# Mutating a minibinder against a UBC core domain-containing protein

The target is a eukaryotic UBC core domain-containing protein.

Target sequence: MACPTSTSAAVLRLQSDLRAIKNSPPEGCSASPSDDSNVFVWSATVLGPDDSAWEGGIFSLRITFGDRYPEKPPKVRFTSDIFHPNVYNDGTLCLDLLQDQWSPCHNICTLLTSIQSLLTDPNCSSPANPEAANIYMKDRVAYNKRVRRLAQKSVEG

Starting binder sequence: QREEIKRKIKKLKRKLKIVRKALKKIRKRYKRSRKKIAKENDENGEEKLKKLDEKYKNLIDLIKQYERKLKRKLKRAEKELEKQ

Predicted starting complex, target first:
């Protein structure tokens, strides 16, 4: 009764994602499995978008895929300090793409591109971080100043 | 027009200074981390060093790509100023 190990659909897609990100990484992004023994947990790096308050920042993320991937989205958490309307205080990213708007057509490359776009284009309608959303909307100068400090901190270590 | 280009050049030079400082700090952090692993004399030391080296190579390559982009933008802006 040994169950033959077959490569799961999730593992096959993650292997395809690894090839995609290695061959054609989105600008300012890199990602790979954190540990060769567990292809479901990835480390990613996203540079702060050019011409934004995030510029110069080097932000780390952990992306955790489930065994229902790509039918179900991964979970995404910033491991760098982040102050953003759609990122919870524990770093968890709240994005429609990772919930109701997920499609199996998405892969690691489209996900990282969407995360970069979200940094400069937050959704303040249902914020994960109400303080960040409030400051973003009411005092953009103060928001940008705080974000620039975080971008600098991300490089210092 | 001409003043706008000069401001763009100044901004690009500032961004380049920030990126180069970041590269220096990242390389320093890499050197410290590498030294710490070697000092620990761990059974898995060689594998830890290999993973560390790969991690920092990828990070440095990413930052260098951004630096090259800034250099190209600066060169274009300086050429544009020369034409004014």
């Amino acid at each position: 009764m040994a169950c033959p190990t077959s490569t799961s659909a999730a593992v096959l897609r993650l292997q395809s994602d690894l090839r995609a990100i290695k061959n054609s990484p989105p600008e300012g992004c890199s990602a790979s499995p954190s540990d060769d023994s567990n292809v479901f947990v990835w480390s990613a790096t996203v540079l702060g978008p050019d011409d934004s308050a995030w510029e110069g920042g080097i932000f780390s993320l952990r992306i955790t895929f489930g065994d229902r991937y790509p039918e179900k989205p991964p979970k995404v958490r910033f491991t760098s300090d982040i102050f953003h309307p759609n990122v919870y205080n524990d770093g968890t990213l709240c994005l429609d793409l990772l919930q109701d708007q997920w499609s199996p057509c998405h892969n690691i490359c489209t996900l990282l591109t969407s995360i970069q776009s979200l940094l400069t284009d937050p959704n303040c309608s249902s914020p994960a971080n109400p303080e960040a959303a409030n400051i973003y909307m009411k005092d953009r100068v103060a928001y940008n100043k705080r974000v620039r400090r975080l971008a600098q901190k991300s490089v210092e270590g | 027009q001409r003043e706008e280009i000069k401001r763009k050049i100044k901004k690009l030079k500032r961004k380049l200074k920030i990126v180069r400082k970041a590269l220096k700090k990242i390389r320093k952090r890499y050197k410290r981390s590498r030294k710490k692993i070697a000092k620990e004399n761990d059974e898995n030391g060689e594998e830890k060093l290999k993973k560390l080296d790969e991690k920092y190579k990828n990070l440095i390559d990413l930052i260098k790509q951004y630096e090259r982009k800034l250099k190209r933008k600066l060169k274009r802006a300086e050429k544009e100023l020369e034409k004014q």

All structures and mutation effects here are computed predictions, not measurements.

## 1. L59H

Tighter or looser binding after L59H? Tighter, the prediction says. On the binder's second helix, L59 only grazes target T45 and I58, whereas histidine packs against both. Binder I26 also gains packing with target V155, and binder Y66 with target D50. A closer fit probably explains the gain, and this candidate becomes the baseline, the design we build on and compare against.

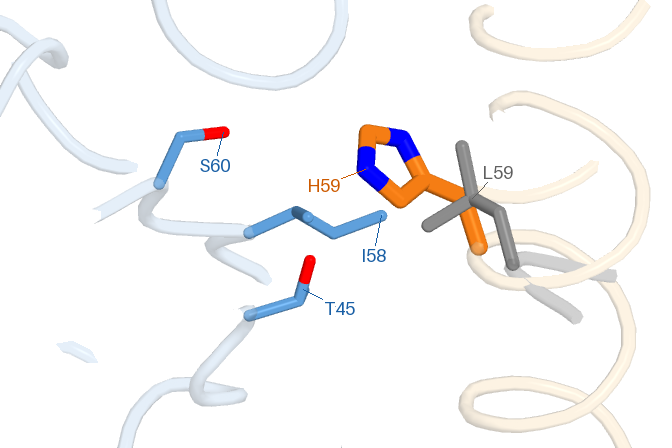
L59H beside target T45, I58 and S60, with the old side chain gray, the new one orange and target residues blue. Dashes in these pictures mark polar contacts in a single prediction; the discussion ignores those that don't recur across predictions.

## 2. Q65R

Does Q65R undermine what the baseline already does well? Yes, predicted binding weakens. Glutamine at this second-helix position has no steady partner, and arginine adds a hydrogen bond to the backbone of target C29, while binder Y66 gains packing on target L47. However, binder H59 loses target I58, and Y66 loses its hydrogen bond to target E55. In this setting the losses seem to outweigh the gains, so the baseline stands.

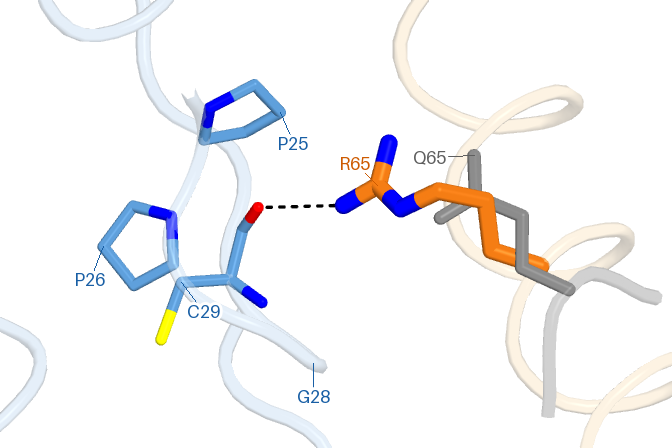
Q65R beside target P25, P26, G28 and C29.

## 3. R32Y

Will R32Y let the binder engage the target more strongly? No, less strongly, as modelled. R32, on the first helix, brushes target E156, while tyrosine finds no lasting contact, and binder I26 loses its packing on target I58. Removing a positive charge near a glutamate may matter, though these contacts hardly settle the cause. We keep arginine.

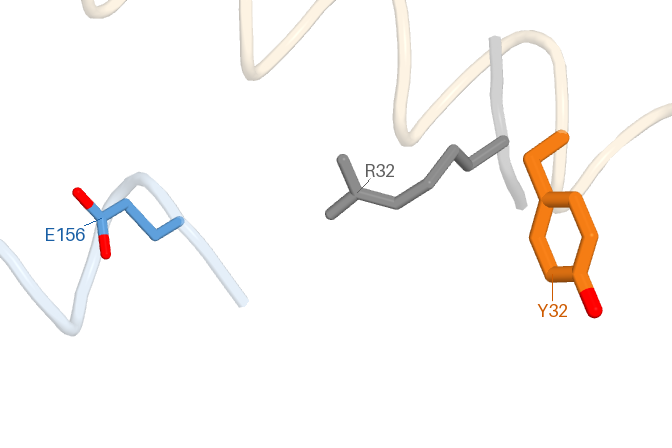
R32Y with target E156.

## 4. A22M

In what direction, if any, would A22M move predicted binding? Upward, and by a lot. Alanine on the first helix already packs on target V155, and the longer methionine keeps that contact while reaching target G56. Glycine has no side chain, so it plausibly leaves room for a flexible nonpolar group to lie against the backbone.

The surroundings adjust too. Binder R14 gains salt bridges to target D51 and E55, and binder K15 shifts its packing from target E55 to D50. Binder H59 gives up target T45, and binder Y66 its hydrogen bond to E55. A22M joins L59H in the baseline.

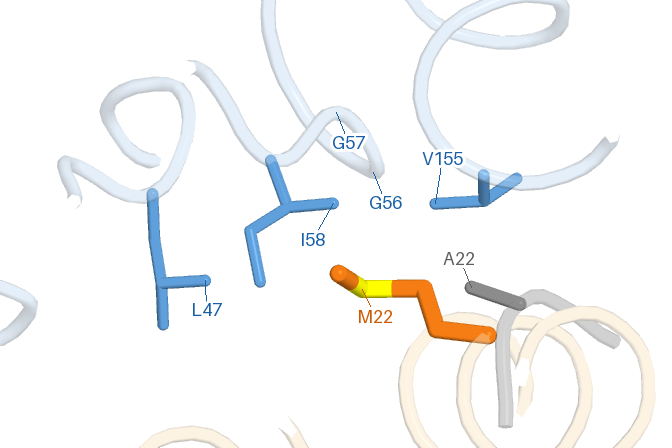
A22M among target L47, G56, G57, I58 and V155.

## 5. K11R

How would you characterise the impact of K11R on the bound state? Its computed stability is essentially unaltered. K11, on the first helix, forms a salt bridge with target D51, which arginine only skims despite having the same charge. That particular bridge appears dispensable, but with nothing gained, lysine stays.

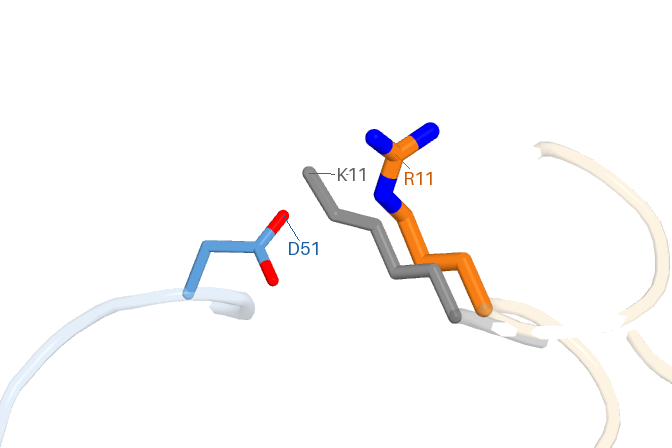
K11R with target D51.

## 6. I26L

Is binding tighter or looser after I26L? Neither, really, in the prediction. Isoleucine on the first helix packs against target I58 and V155, while leucine, branched differently, retains only V155. The I58 contact from this position seems to add little, and the baseline is unchanged.

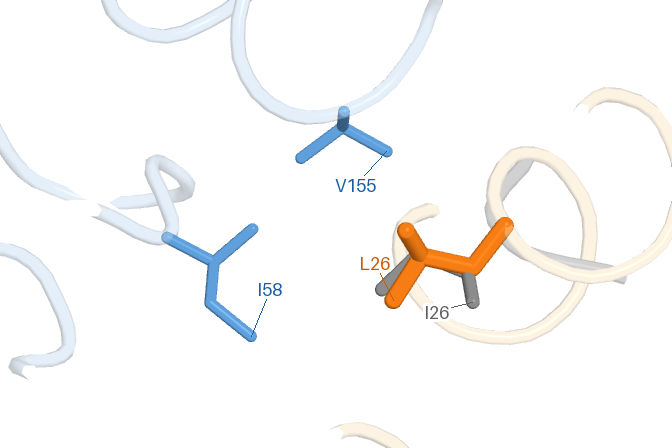
I26L beside target I58 and V155.

## 7. K21R

Does K21R undermine the baseline's hold on the target? No, it is predicted to keep pace. Neither side chain makes a steady target contact from this first-helix position, and the charge is preserved, so there is little reason for a change. K21 remains.

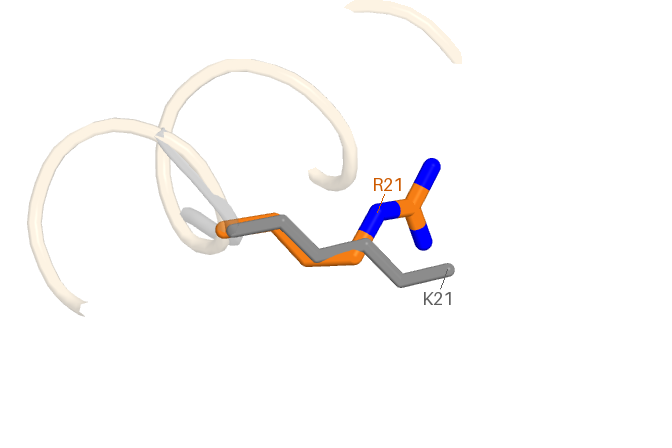
K21R, with no target residue close enough to draw.

## 8. K15I

Will K15I make the binder engage more strongly? No, far less strongly, by the prediction. K15, on the first helix, packs on target D50 and forms salt bridges with D50 and D51. Isoleucine is shorter and uncharged, so it cannot offer that pairing. The candidate cannot be placed on the target with confidence, so we can only infer from the old contacts that the lost bridges are responsible. We keep lysine.

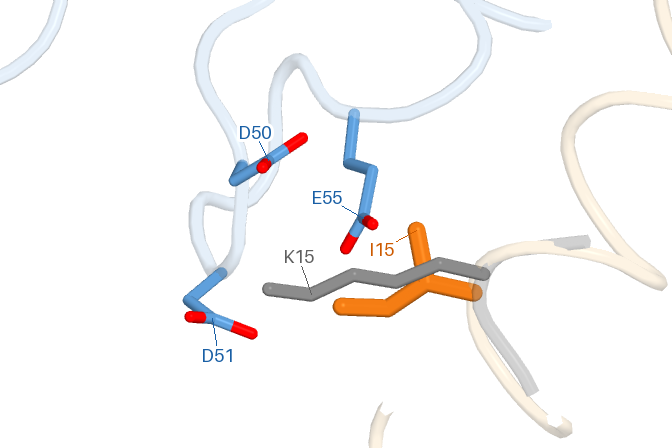
K15I laid onto the baseline's pose, near target D50, D51 and E55.

## 9. Y66F

Which way, if any, would Y66F move binding? Sharply downward, as computed. On the second helix, Y66 packs against target E27 and L47 and hydrogen-bonds to target D50. Phenylalanine keeps the ring and lacks only the hydroxyl, yet no reliable bound arrangement emerges. This suggests that the hydroxyl's bond to D50 helps anchor the binder, and tyrosine is retained.

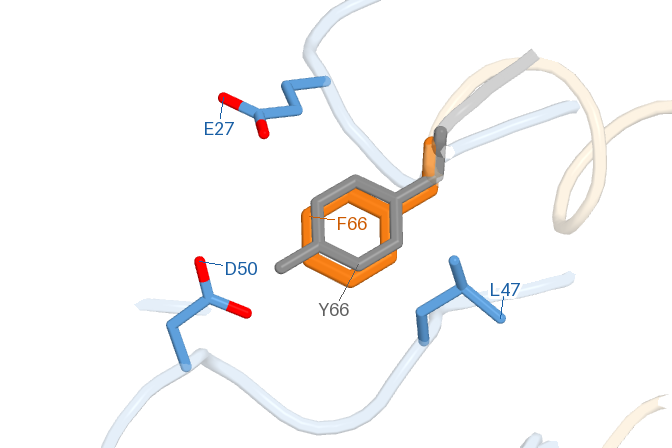
Y66F laid onto the baseline's pose, near target E27, L47 and D50.

## 10. I18T

What does I18T do to the bound state? It leaves the modelled complex about as stable. I18, on the first helix, packs on target E55, while the smaller threonine just brushes target G56. Binder R14 loses its bridge to target D51, and binder I26 and Y66 lose packing on target I58 and E27, respectively. Binder K15 picks up packing on E55, which may compensate. The baseline keeps isoleucine.

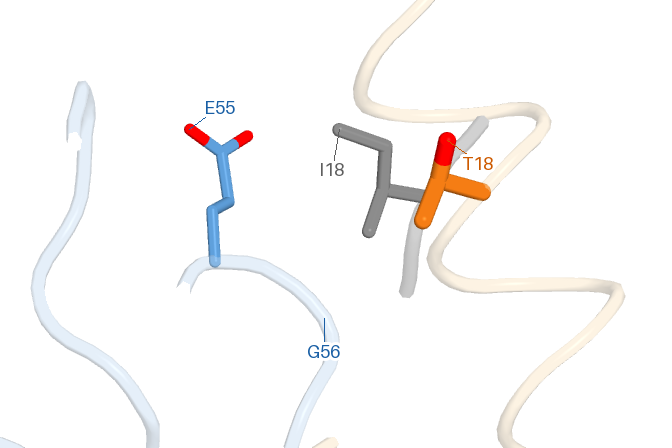
I18T beside target E55 and G56.

## 11. L62N

Tighter or looser with L62N? Much looser, according to the prediction. From the second helix, L62 rests against target G28, C29, T45 and L47. Asparagine is similar in size, but its polar amide is costly to bury without hydrogen-bond partners. That mismatch is a likely cause, although the candidate's placement is too uncertain to show new contacts. Leucine stays.

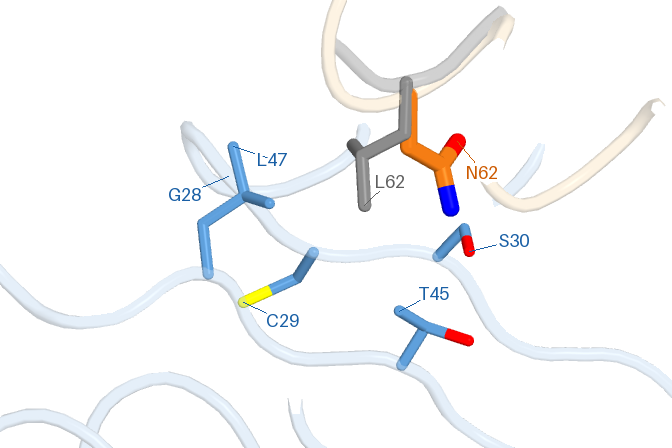
L62N laid onto the baseline's pose, near target G28, C29, S30, T45 and L47.

## 12. Q65R

Does Q65R undermine the baseline now that it contains M22? No, it builds on it, improving predicted binding. Glutamine only grazes target P25, whereas arginine packs against it and hydrogen-bonds to the backbone of target C29, with no contacts lost elsewhere.

This candidate differs from the second only by A22M, so the value of R65 depends on a residue in the other helix. Perhaps methionine seats the binder so that arginine fits without disturbing its neighbours. Q65R enters the baseline.

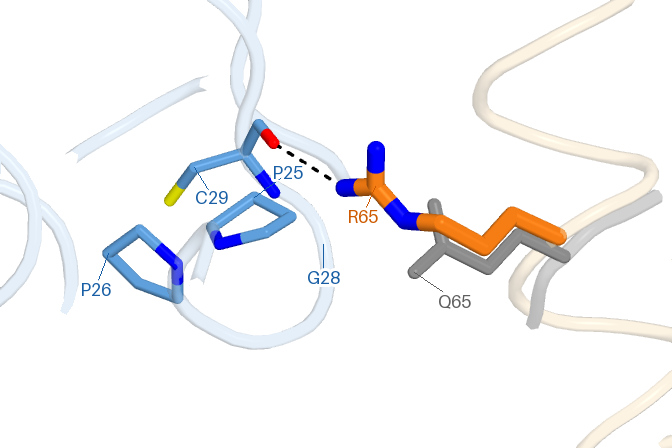
Q65R with target P25, P26, G28 and C29.

## 13. I18S

Will I18S let the binder grip the target more strongly? No, the expected grip is weaker. Serine gives up isoleucine's packing on target E55 and finds no steady replacement. Binder R14 loses its bridges to target D51 and E55, and binder K15 its packing on target D50, although binder M22 gains target I58 and binder Y66 gains packing on D50.

Threonine was tolerated here, so polarity alone is an unlikely explanation. Serine may be too small to support the nearby charged contacts, and we keep I18.

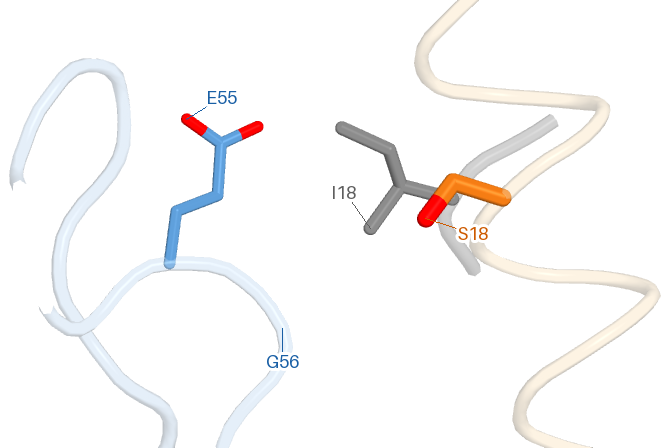
I18S beside target E55 and G56.

## 14. K69L

In what direction, if any, does K69L shift binding? In none to speak of; predicted binding stays put. K69, on the second helix, both packs on target E27 and forms a salt bridge with it. Leucine preserves the packing, binder K73 takes up a bridge to E27, and binder Y66 gains packing on target D50. The neighbouring lysine may be covering for the lost charge. The mutation is not carried forward.

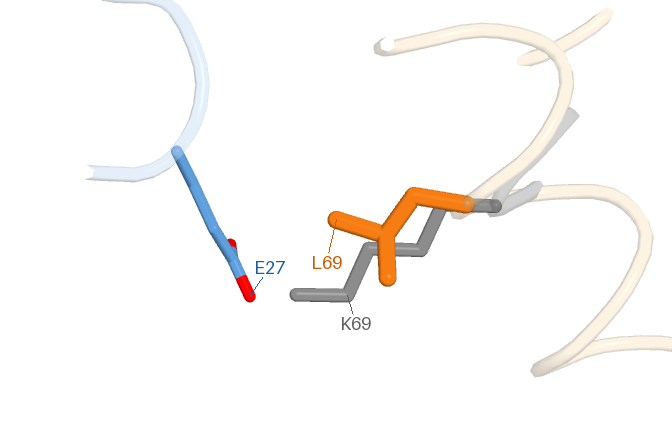
K69L with target E27.

## 15. K11R

How does K11R affect the bound state with R65 in place? Its predicted stability is again about the same. As before, lysine's salt bridge to target D51 gives way to a glancing contact from arginine, and the baseline keeps K11.

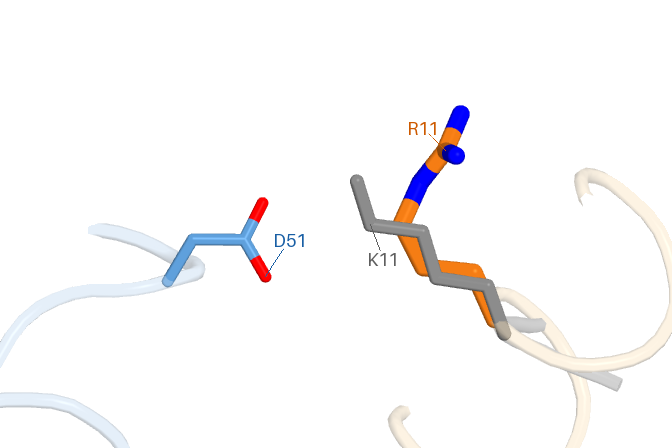
K11R beside target D51.

## 16. R65I

Tighter or looser binding after R65I? Looser, as modelled. Arginine's packing on target P25 and its bond to the backbone of target C29 both disappear, and isoleucine makes no steady contact. Binder H59 regains target T45, while binder I26 loses target I58. Isoleucine probably lacks the reach and the hydrogen-bond donor useful here, so arginine remains.

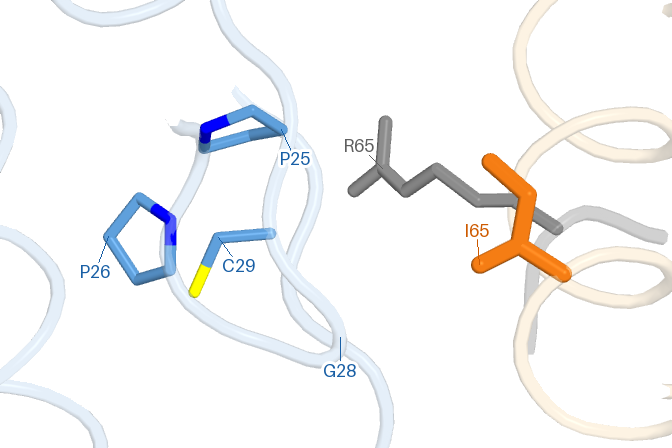
R65I beside target P25, P26, G28 and C29.

## 17. K15E

Does K15E undermine what the baseline does well? Yes, predicted binding suffers severely, and the binder has no dependable position on the target. Glutamate puts a negative charge where lysine paired with target D50 and D51. Repulsion is plausible, but since neutral isoleucine also fared far worse, losing the positive side chain may be enough. K15 stays.

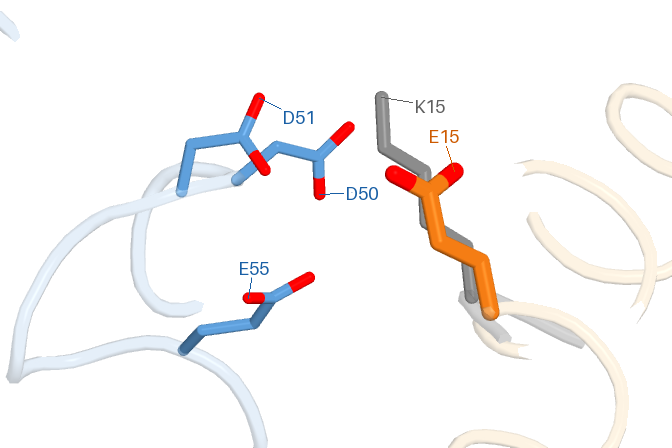
K15E laid onto the baseline's pose, near target D50, D51 and E55.

## 18. I63M

Will I63M let the binder engage the target more strongly? No, the computed binding is far weaker. I63, on the second helix, packs on target I58, while the methionine candidate yields no trustworthy pose to inspect. Both residues are nonpolar, so isoleucine's compact, branched shape may be what matters, though the contacts cannot confirm it. We keep I63.

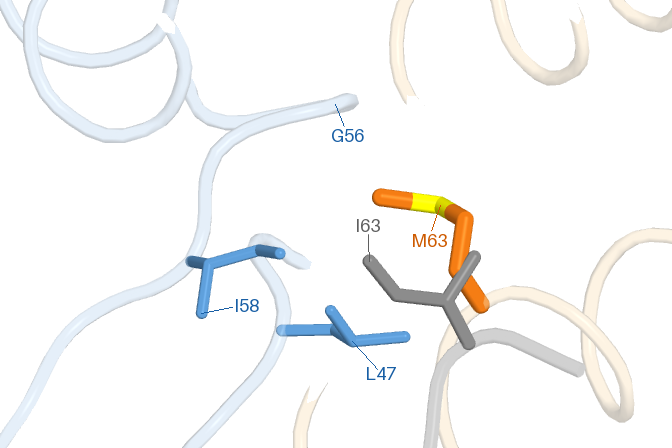
I63M laid onto the baseline's pose, near target L47, G56 and I58.

## What this target wants

The best design carries L59H/A22M/Q65R. Its interface is confidently modelled, and it is predicted to bind far better than the starting design.

Final sequence: QREEIKRKIKKLKRKLKIVRKMLKKIRKRYKRSRKKIAKENDENGEEKLKKLDEKYKNHIDLIKRYERKLKRKLKRAEKELEKQ

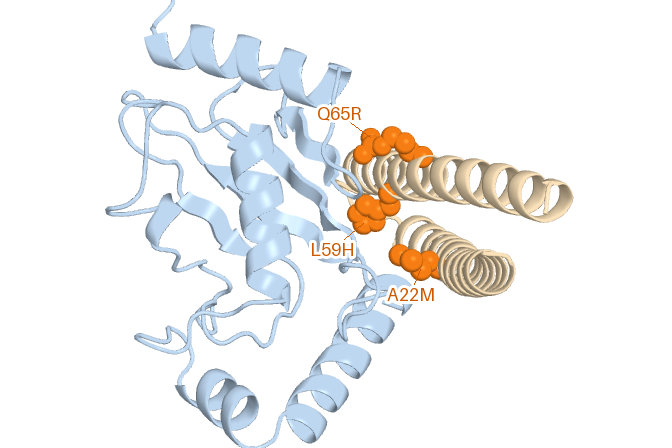
The final complex, with the target pale blue, the binder pale orange and side chains that differ from the start as orange spheres.

At the target's acidic D50 and D51 loop, the predictions favor a positive lysine at binder position 15 and a tyrosine, hydroxyl included, at 66. Against the target's strands they favor nonpolar residues of the proper shape, binder L62 and I63, with histidine preferred to leucine at 59. Methionine at binder position 22, reaching target G56 and V155, brings the largest gain. With it present, arginine at 65 is favored for reaching target P25 and the C29 backbone.

Binder positions 11, 21, 26 and 69 tolerate the substitutions tried, and 18 accepts threonine. The predictions argue against serine at 18, tyrosine at 32 and isoleucine at 65. Above all, they argue against removing or reversing the charge at 15, making 62 polar, putting methionine at 63 or dropping the hydroxyl at 66.